Student: The target is adenylate kinase from Bacteroidota: MINLVIFGPLGSGKGTQAQKIKEKYGFIHFSTGDLLRDEIKKQTPLGKNIEMVVNSGALVSDELIEEIVKEFIKNNKNARGIIFDGFPRTLHQAEMLDKELANNNMKIDLVIKLDIPEATIKNRLQYRALKEGRADDNDETINNRLQFYYNHTLPILNYYKKTNKNIVDIYGDRDVNEVFNDICKQIDRLL

The starting binder is: MDFKKNYEDAMELVKDIPNLYEKLEKELNYYIELEKKGELTQEHLDEIAEGLRDLYAKYFYED

The predicted pose of the binder on its target:
Amino acid sequence: MINLVIFGPLGSGKGTQAQKIKEKYGFIHFSTGDLLRDEIKKQTPLGKNIEMVVNSGALVSDELIEEIVKEFIKNNKNARGIIFDGFPRTLHQAEMLDKELANNNMKIDLVIKLDIPEATIKNRLQYRALKEGRADDNDETINNRLQFYYNHTLPILNYYKKTNKNIVDIYGDRDVNEVFNDICKQIDRLL
Amino acid sequence: MDFKKNYEDAMELVKDIPNLYEKLEKELNYYIELEKKGELTQEHLDEIAEGLRDLYAKYFYED
Repeated sequence: MINLVIFGPLGSGKGTQAQKIKEKYGFIHFSTGDLLRDEIKKQTPLGKNIEMVVNSGALVSDELIEEIVKEFIKNNKNARGIIFDGFPRTLHQAEMLDKELANNNMKIDLVIKLDIPEATIKNRLQYRALKEGRADDNDETINNRLQFYYNHTLPILNYYKKTNKNIVDIYGDRDVNEVFNDICKQIDRLL
Repeated sequence: MDFKKNYEDAMELVKDIPNLYEKLEKELNYYIELEKKGELTQEHLDEIAEGLRDLYAKYFYED
């Protein structure tokens, strides 16, 4: 079983790479946004609680997120692997993820960090805003999202360094398939 | 709905992004003044919930 975390800011191609990894290796994709939406759709007691919180404009608490993560890990113990995409987003979530994986005799086997120049990210996001008519993807919003990424997600890499995770930097300002091939070389070393 | 607490939680999350923090603070103060005047409506509360929901989706749940 191979469990990996993929890091990259908005516009890095992180989601595209995660989907390609899922298709090639048969890994289960974890995305906080998708998992919240899926739980709401099920209309379980947990899903109804999450829906009420989201619709009120409140923040989904770390306790609710932890409950979802515990259930996800439990239900996927026999998977070929898990791709954590956009999670963890805080140091607390990174520590919690390690604890919950360990409780199931699992660990993070690989941390992939997509390295892309900020100018390239801004160009990709500005182009996407024009093509898709997303008026809220202006320069200020892009800068705020990048600042949020660096302030809240990059310290998690320091935690993973201190806890001896296998961290690999992959240059992402290339053709999608060239980036994917380099990712595959790293995953194949763990097979 | 406790819109004041919901704004305060959002402001704490983004406290190190000054322009976003200030925007949320101005919005909170505007709605507090409407409440004091008895002019805060359900439509205002729905707008607050939608705006904070979009903020959390953009910054915390997605990407």

Tutor: Every structure and outcome here is predicted by computation, and none is measured.

Student: Does N19H+L20Y+R53E improve or worsen binding?

Tutor: It greatly worsens predicted binding, and the mutant has no reliable pose. In the starting binder, our baseline, N19 hydrogen bonds to target E140 and N144, L20 grazes N144, and R53 contacts target V54 and N55. Larger rings or the reversed charge could disturb these contacts.

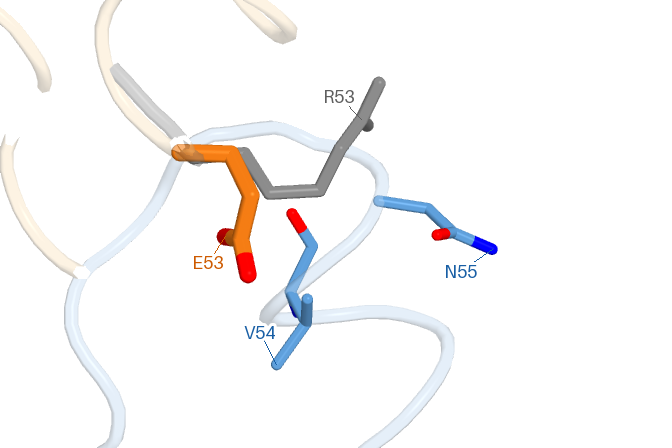
R53E overlaid on the earlier pose near target V54 and N55, with the old side chain gray, the new one orange and target residues blue. Dashes in these pictures mark polar contacts in a single prediction; the text follows the consensus of the predictions, so the two can differ.

Student: Would R53K+K58Q+D63M compromise the binder's hold?

Tutor: Unlikely; the predicted hold stays about the same, so the baseline stands. K53 still contacts target V54 and N55. Q58 rests on target R145 but loses the lysine's salt bridge to target D136, while M63, at the binder's tail, settles against target G33 and R37. Gains and losses may cancel.

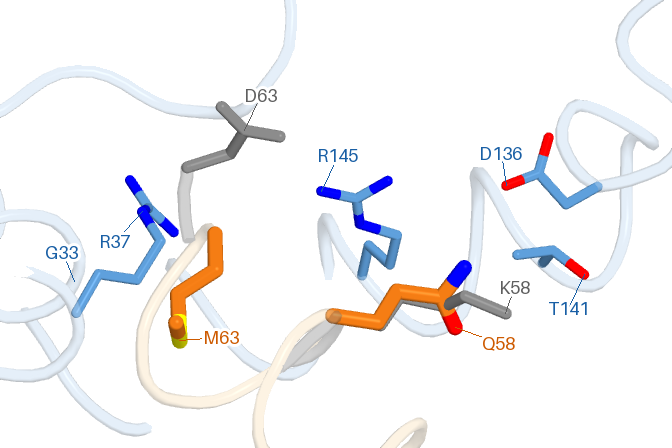
D63M and K58Q near target G33, R37, D136 and R145, with the old binder overlaid on the new pose.

Student: Give a verdict on I17Q+A49I+L52E: tighter, looser or the same?

Tutor: Much looser in the prediction, with no dependable placement. The baseline's loop residue I17 lies against target N144, Q147 and F148, while A49 and L52 in its third helix meet target S56 and G57. Making two greasy contacts polar and enlarging a small one could each hurt.

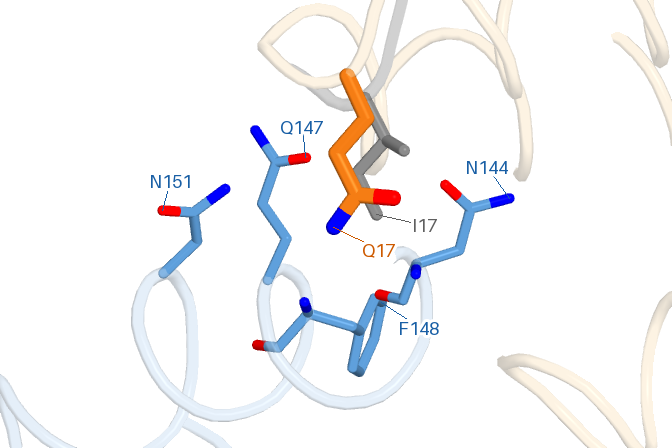
I17Q overlaid on the earlier pose near target N144, Q147, F148 and N151.

Student: Should I expect R53K+D54K+F60Q to leave binding intact or change it?

Tutor: Expect a change for the better, making this the baseline. The binder's F60 lay against target L59 and T90. Q60 keeps the L59 contact and adds a hydrogen bond to the backbone of target V60, something phenylalanine's ring cannot do. That may explain the gain, though the edits come together. K53 contacts the same residues as before, and K54 has no steady partner.

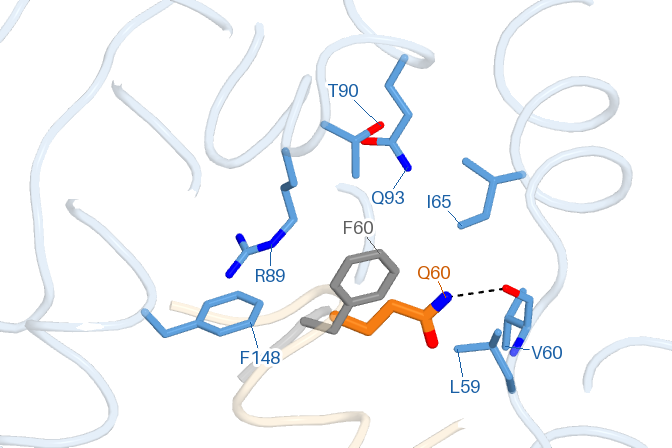
F60Q near target L59, V60, R89 and T90.

Student: Would N6F+D9I be worth keeping?

Tutor: No, predicted binding falls sharply and the pose becomes uncertain. In the binder's first helix, N6 hydrogen bonds to the backbone of target S56, and D9 touches target L59. Phenylalanine cannot make that bond and may crowd the site, though D9I could also contribute.

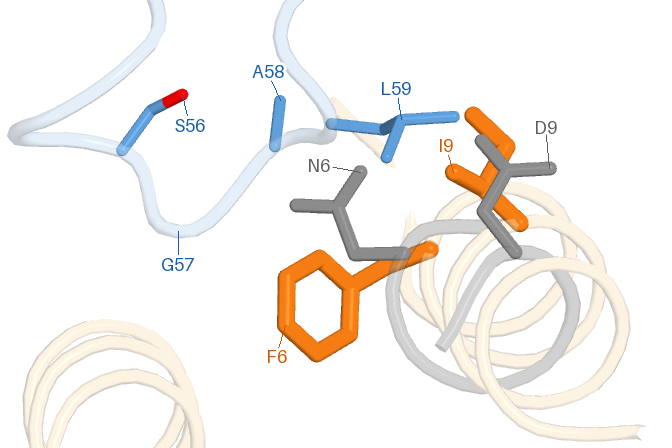
N6F and D9I overlaid on the earlier pose near target S56, G57, A58 and L59.

Student: Does Y56W+D63V improve or worsen binding?

Tutor: Neither; it looks neutral in the prediction and is not kept. Like the tyrosine, W56 covers target G57, A58 and L59, and it adds hydrogen bonds to the G57 and A58 backbone. V63 trades salt bridges with target K14 and R89 for packing against target L36, R37 and V54.

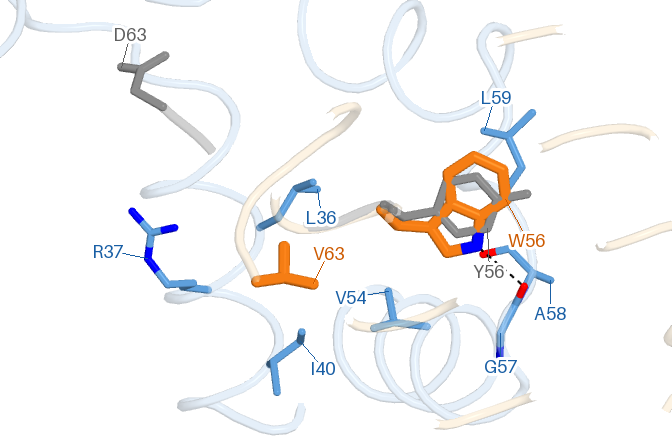
D63V and Y56W near target L36, R37, V54, G57, A58 and L59, with the old binder overlaid on the new pose.

Student: Would L52V compromise the hold?

Tutor: Yes, the predicted hold weakens. V52 still touches target G57, but the binder's N6 loses contact with target A58, and its A49 with target S56. Leucine's longer reach may help seat the binder against this stretch.

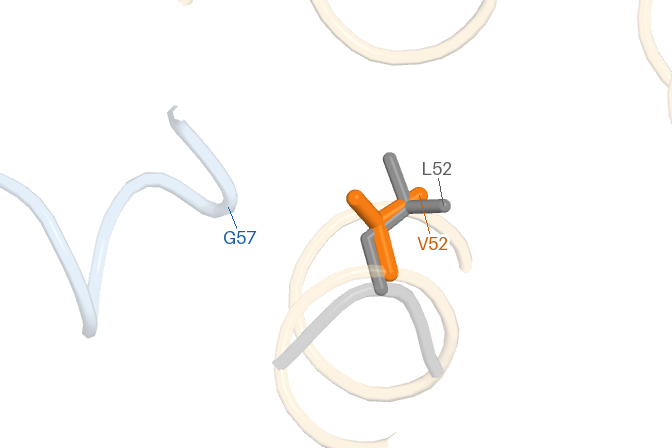
L52V beside target G57.

Student: What is the verdict on L55F+K58D?

Tutor: Tighter, as predicted, and it becomes the baseline. K58 placed a positive side chain against target R145, whereas D58 forms a salt bridge with it. The binder's K54 also pairs with target D136. Better charge matching is a plausible cause, although F55, which has no steady target contact, could help indirectly.

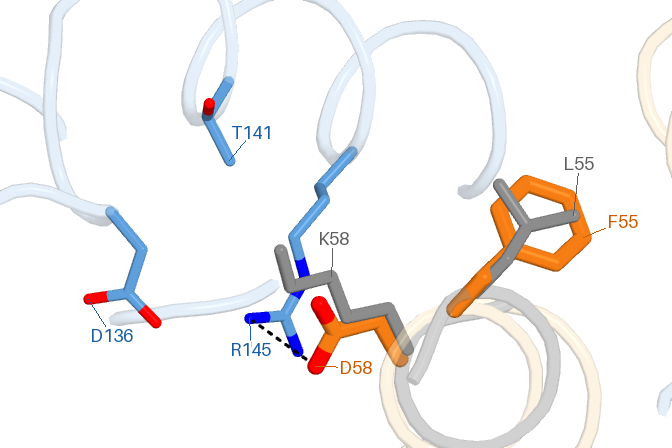
K58D and L55F, with target D136, T141 and R145.

Student: Should I expect D9N+Y59F+E62R to leave binding intact?

Tutor: No, expect a large change for the worse. N9 still touches target L59, and F59 keeps the tyrosine's packing, though its backbone bond to target R89 goes. R62 gives up salt bridges with target K14 and R89 and sits near the positive R145. I suspect the charge reversal most.

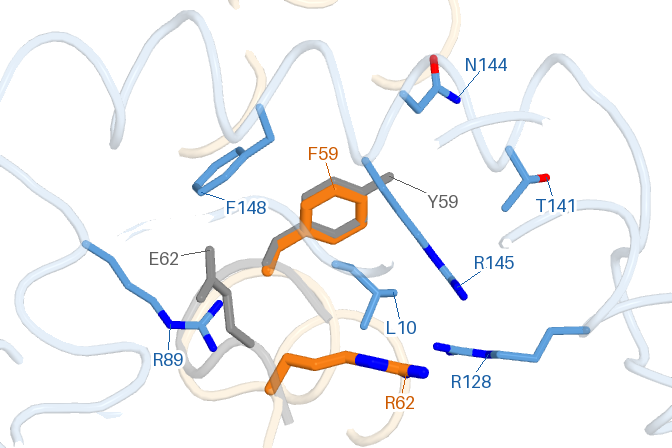
Y59F and E62R near target R89, N144, R145 and F148.

Student: Is I17V+D58M+E62R worth adopting?

Tutor: No, computed binding declines steeply. V17 keeps the isoleucine's partners, but M58 loses the salt bridge to target R145, and R62 again loses those to target K14 and R89. Removing two acids from a positive region probably costs more than methionine's added packing returns.

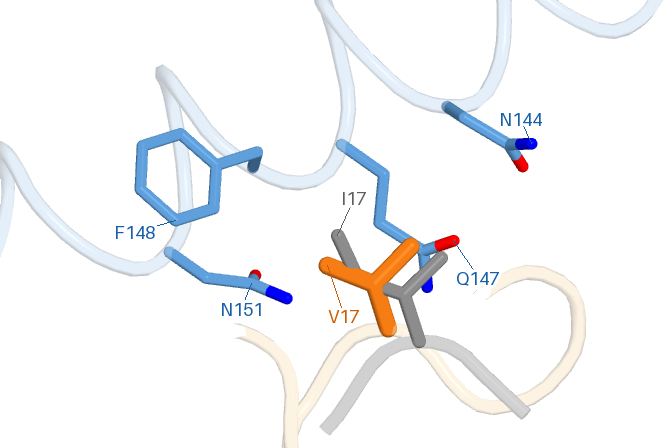
I17V near target N144, Q147, F148 and N151.

Student: Does Y56N improve or worsen binding?

Tutor: It improves predicted binding and joins the baseline. The tyrosine only rested on target G57, A58 and L59. N56 hydrogen bonds to the G57 and A58 backbone while still touching L59. Tryptophan made such bonds in a neutral mutant, so asparagine's compactness may matter too.

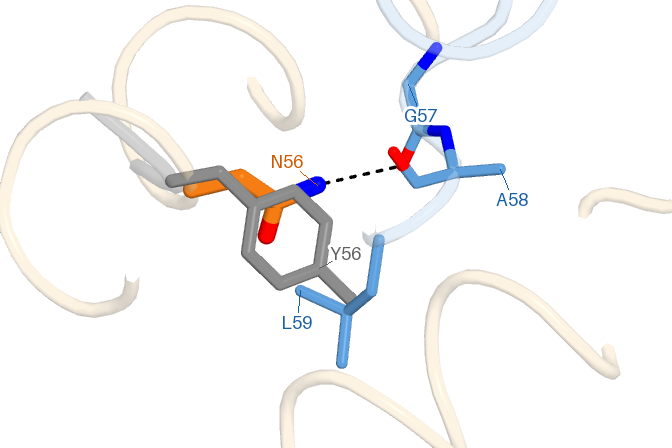
Y56N beside target G57, A58 and L59.

Student: Would M1Y+A49H compromise the hold?

Tutor: Yes, it is predicted to loosen. Y1, at the binder's tip, gains packing and a hydrogen bond at target S56, and H49 touches S56 as the alanine did. The contacts do not explain the decline, though two bulky rings there may fit poorly.

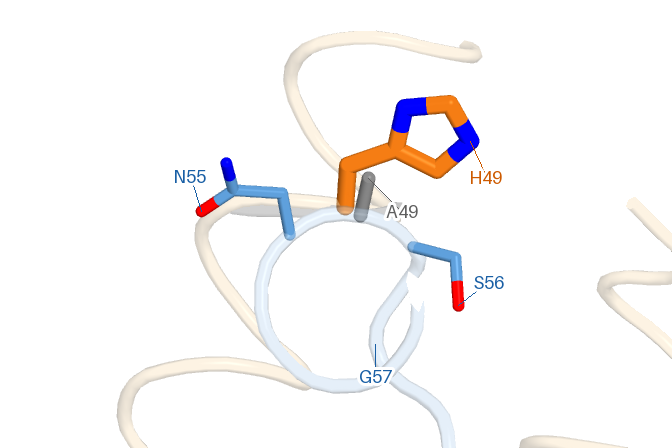
A49H near target N55, S56 and G57.

Student: And F3Y: tighter, looser or the same?

Tutor: About the same by prediction, so the baseline stays. Neither ring at this first-helix position makes steady contact with the target, so the added hydroxyl probably has little to act on.

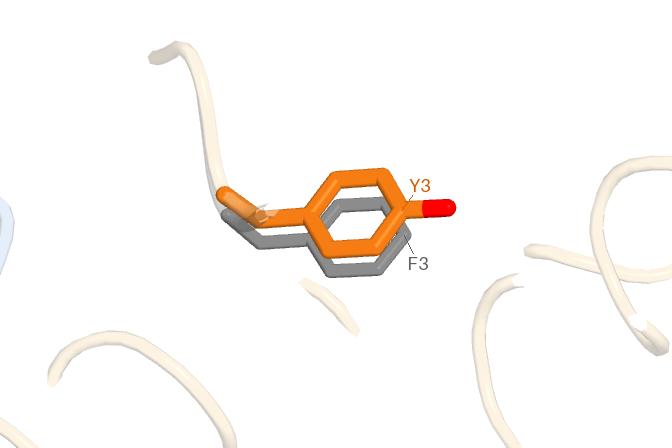
F3Y, with no target residue close enough to draw.

Student: Should I expect I17L+Y59Q to leave binding intact or change it?

Tutor: Expect a change for the worse. L17 keeps the contacts with target Q147 and F148, but Q59 loses the tyrosine's packing against target R145 and its backbone bond to target R89. The binder's L13 also leaves F148. Losing the ring may loosen this patch, though I17L could share the blame.

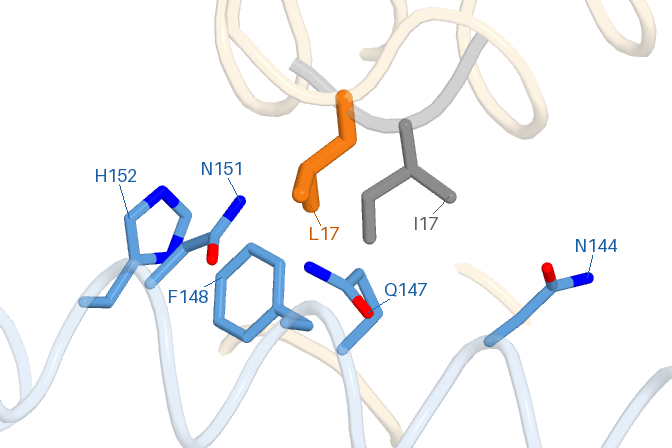
I17L near target Q147, F148 and N151.

Student: Would N56I+Y59L+Q60Y be worth keeping?

Tutor: No, modelled binding drops a long way. I56 loses the hydrogen bonds to the backbone of target G57 and A58, and Y60 loses the one to target V60. The binder's L59 still meets target R145 and F148 but no longer bonds to R89. A new bond from Y60 to target Q93 apparently cannot compensate.

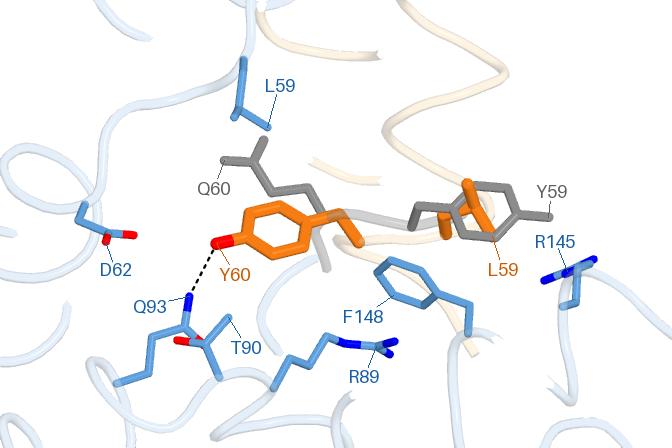
Q60Y and Y59L near target L59, R89, T90, Q93, R145 and F148.

Student: Does I17N+N56F+D58F improve or worsen binding?

Tutor: It greatly worsens it in the prediction. N17 loses touch with target F148, F56 replaces hydrogen bonds to target G57 and A58 with packing, and F58 gives up the salt bridge to target R145. Each edit removes a contact, so none can be singled out.

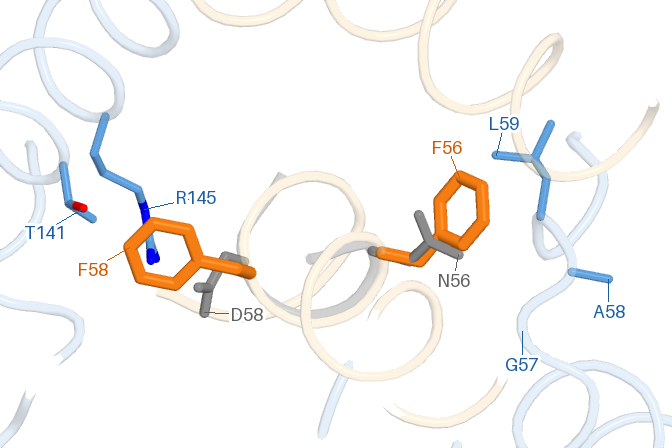
N56F and D58F near target G57, A58, L59, T141 and R145.

Student: Which design comes out best?

Tutor: The one carrying R53K+D54K+L55F+Y56N+K58D+F60Q, which has a confidently modelled interface and is predicted to bind far better than the start: MDFKKNYEDAMELVKDIPNLYEKLEKELNYYIELEKKGELTQEHLDEIAEGLKKFNADYQYED

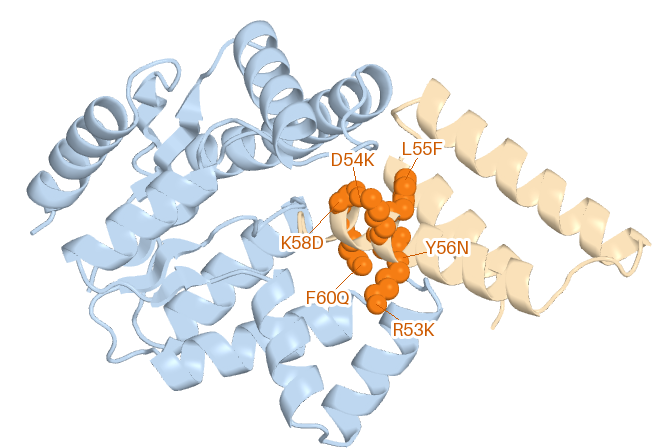
The final complex, with the target pale blue, the binder pale orange and side chains that differ from the start as orange spheres.

Student: So what does this target want from a binder?

Tutor: The predictions favor hydrogen bonds to the target's backbone from S56 to V60, supplied by the binder's N6, N56 and Q60, with L52 and a small A49 packed alongside. They favor hydrophobic cover for target F148 from the binder's L13, V14, I17 and Y59. They also favor matched charges: binder D58 against target R145, E62 against target K14 and R89, and K54 against target D136.

They disfavor arginine at binder position 62, nonpolar replacements for N6, N56 or D58, polar ones for I17, and shortening L52. Only Y56N and L52V show an effect on their own, so the other preferences are inferred from contacts and combined edits.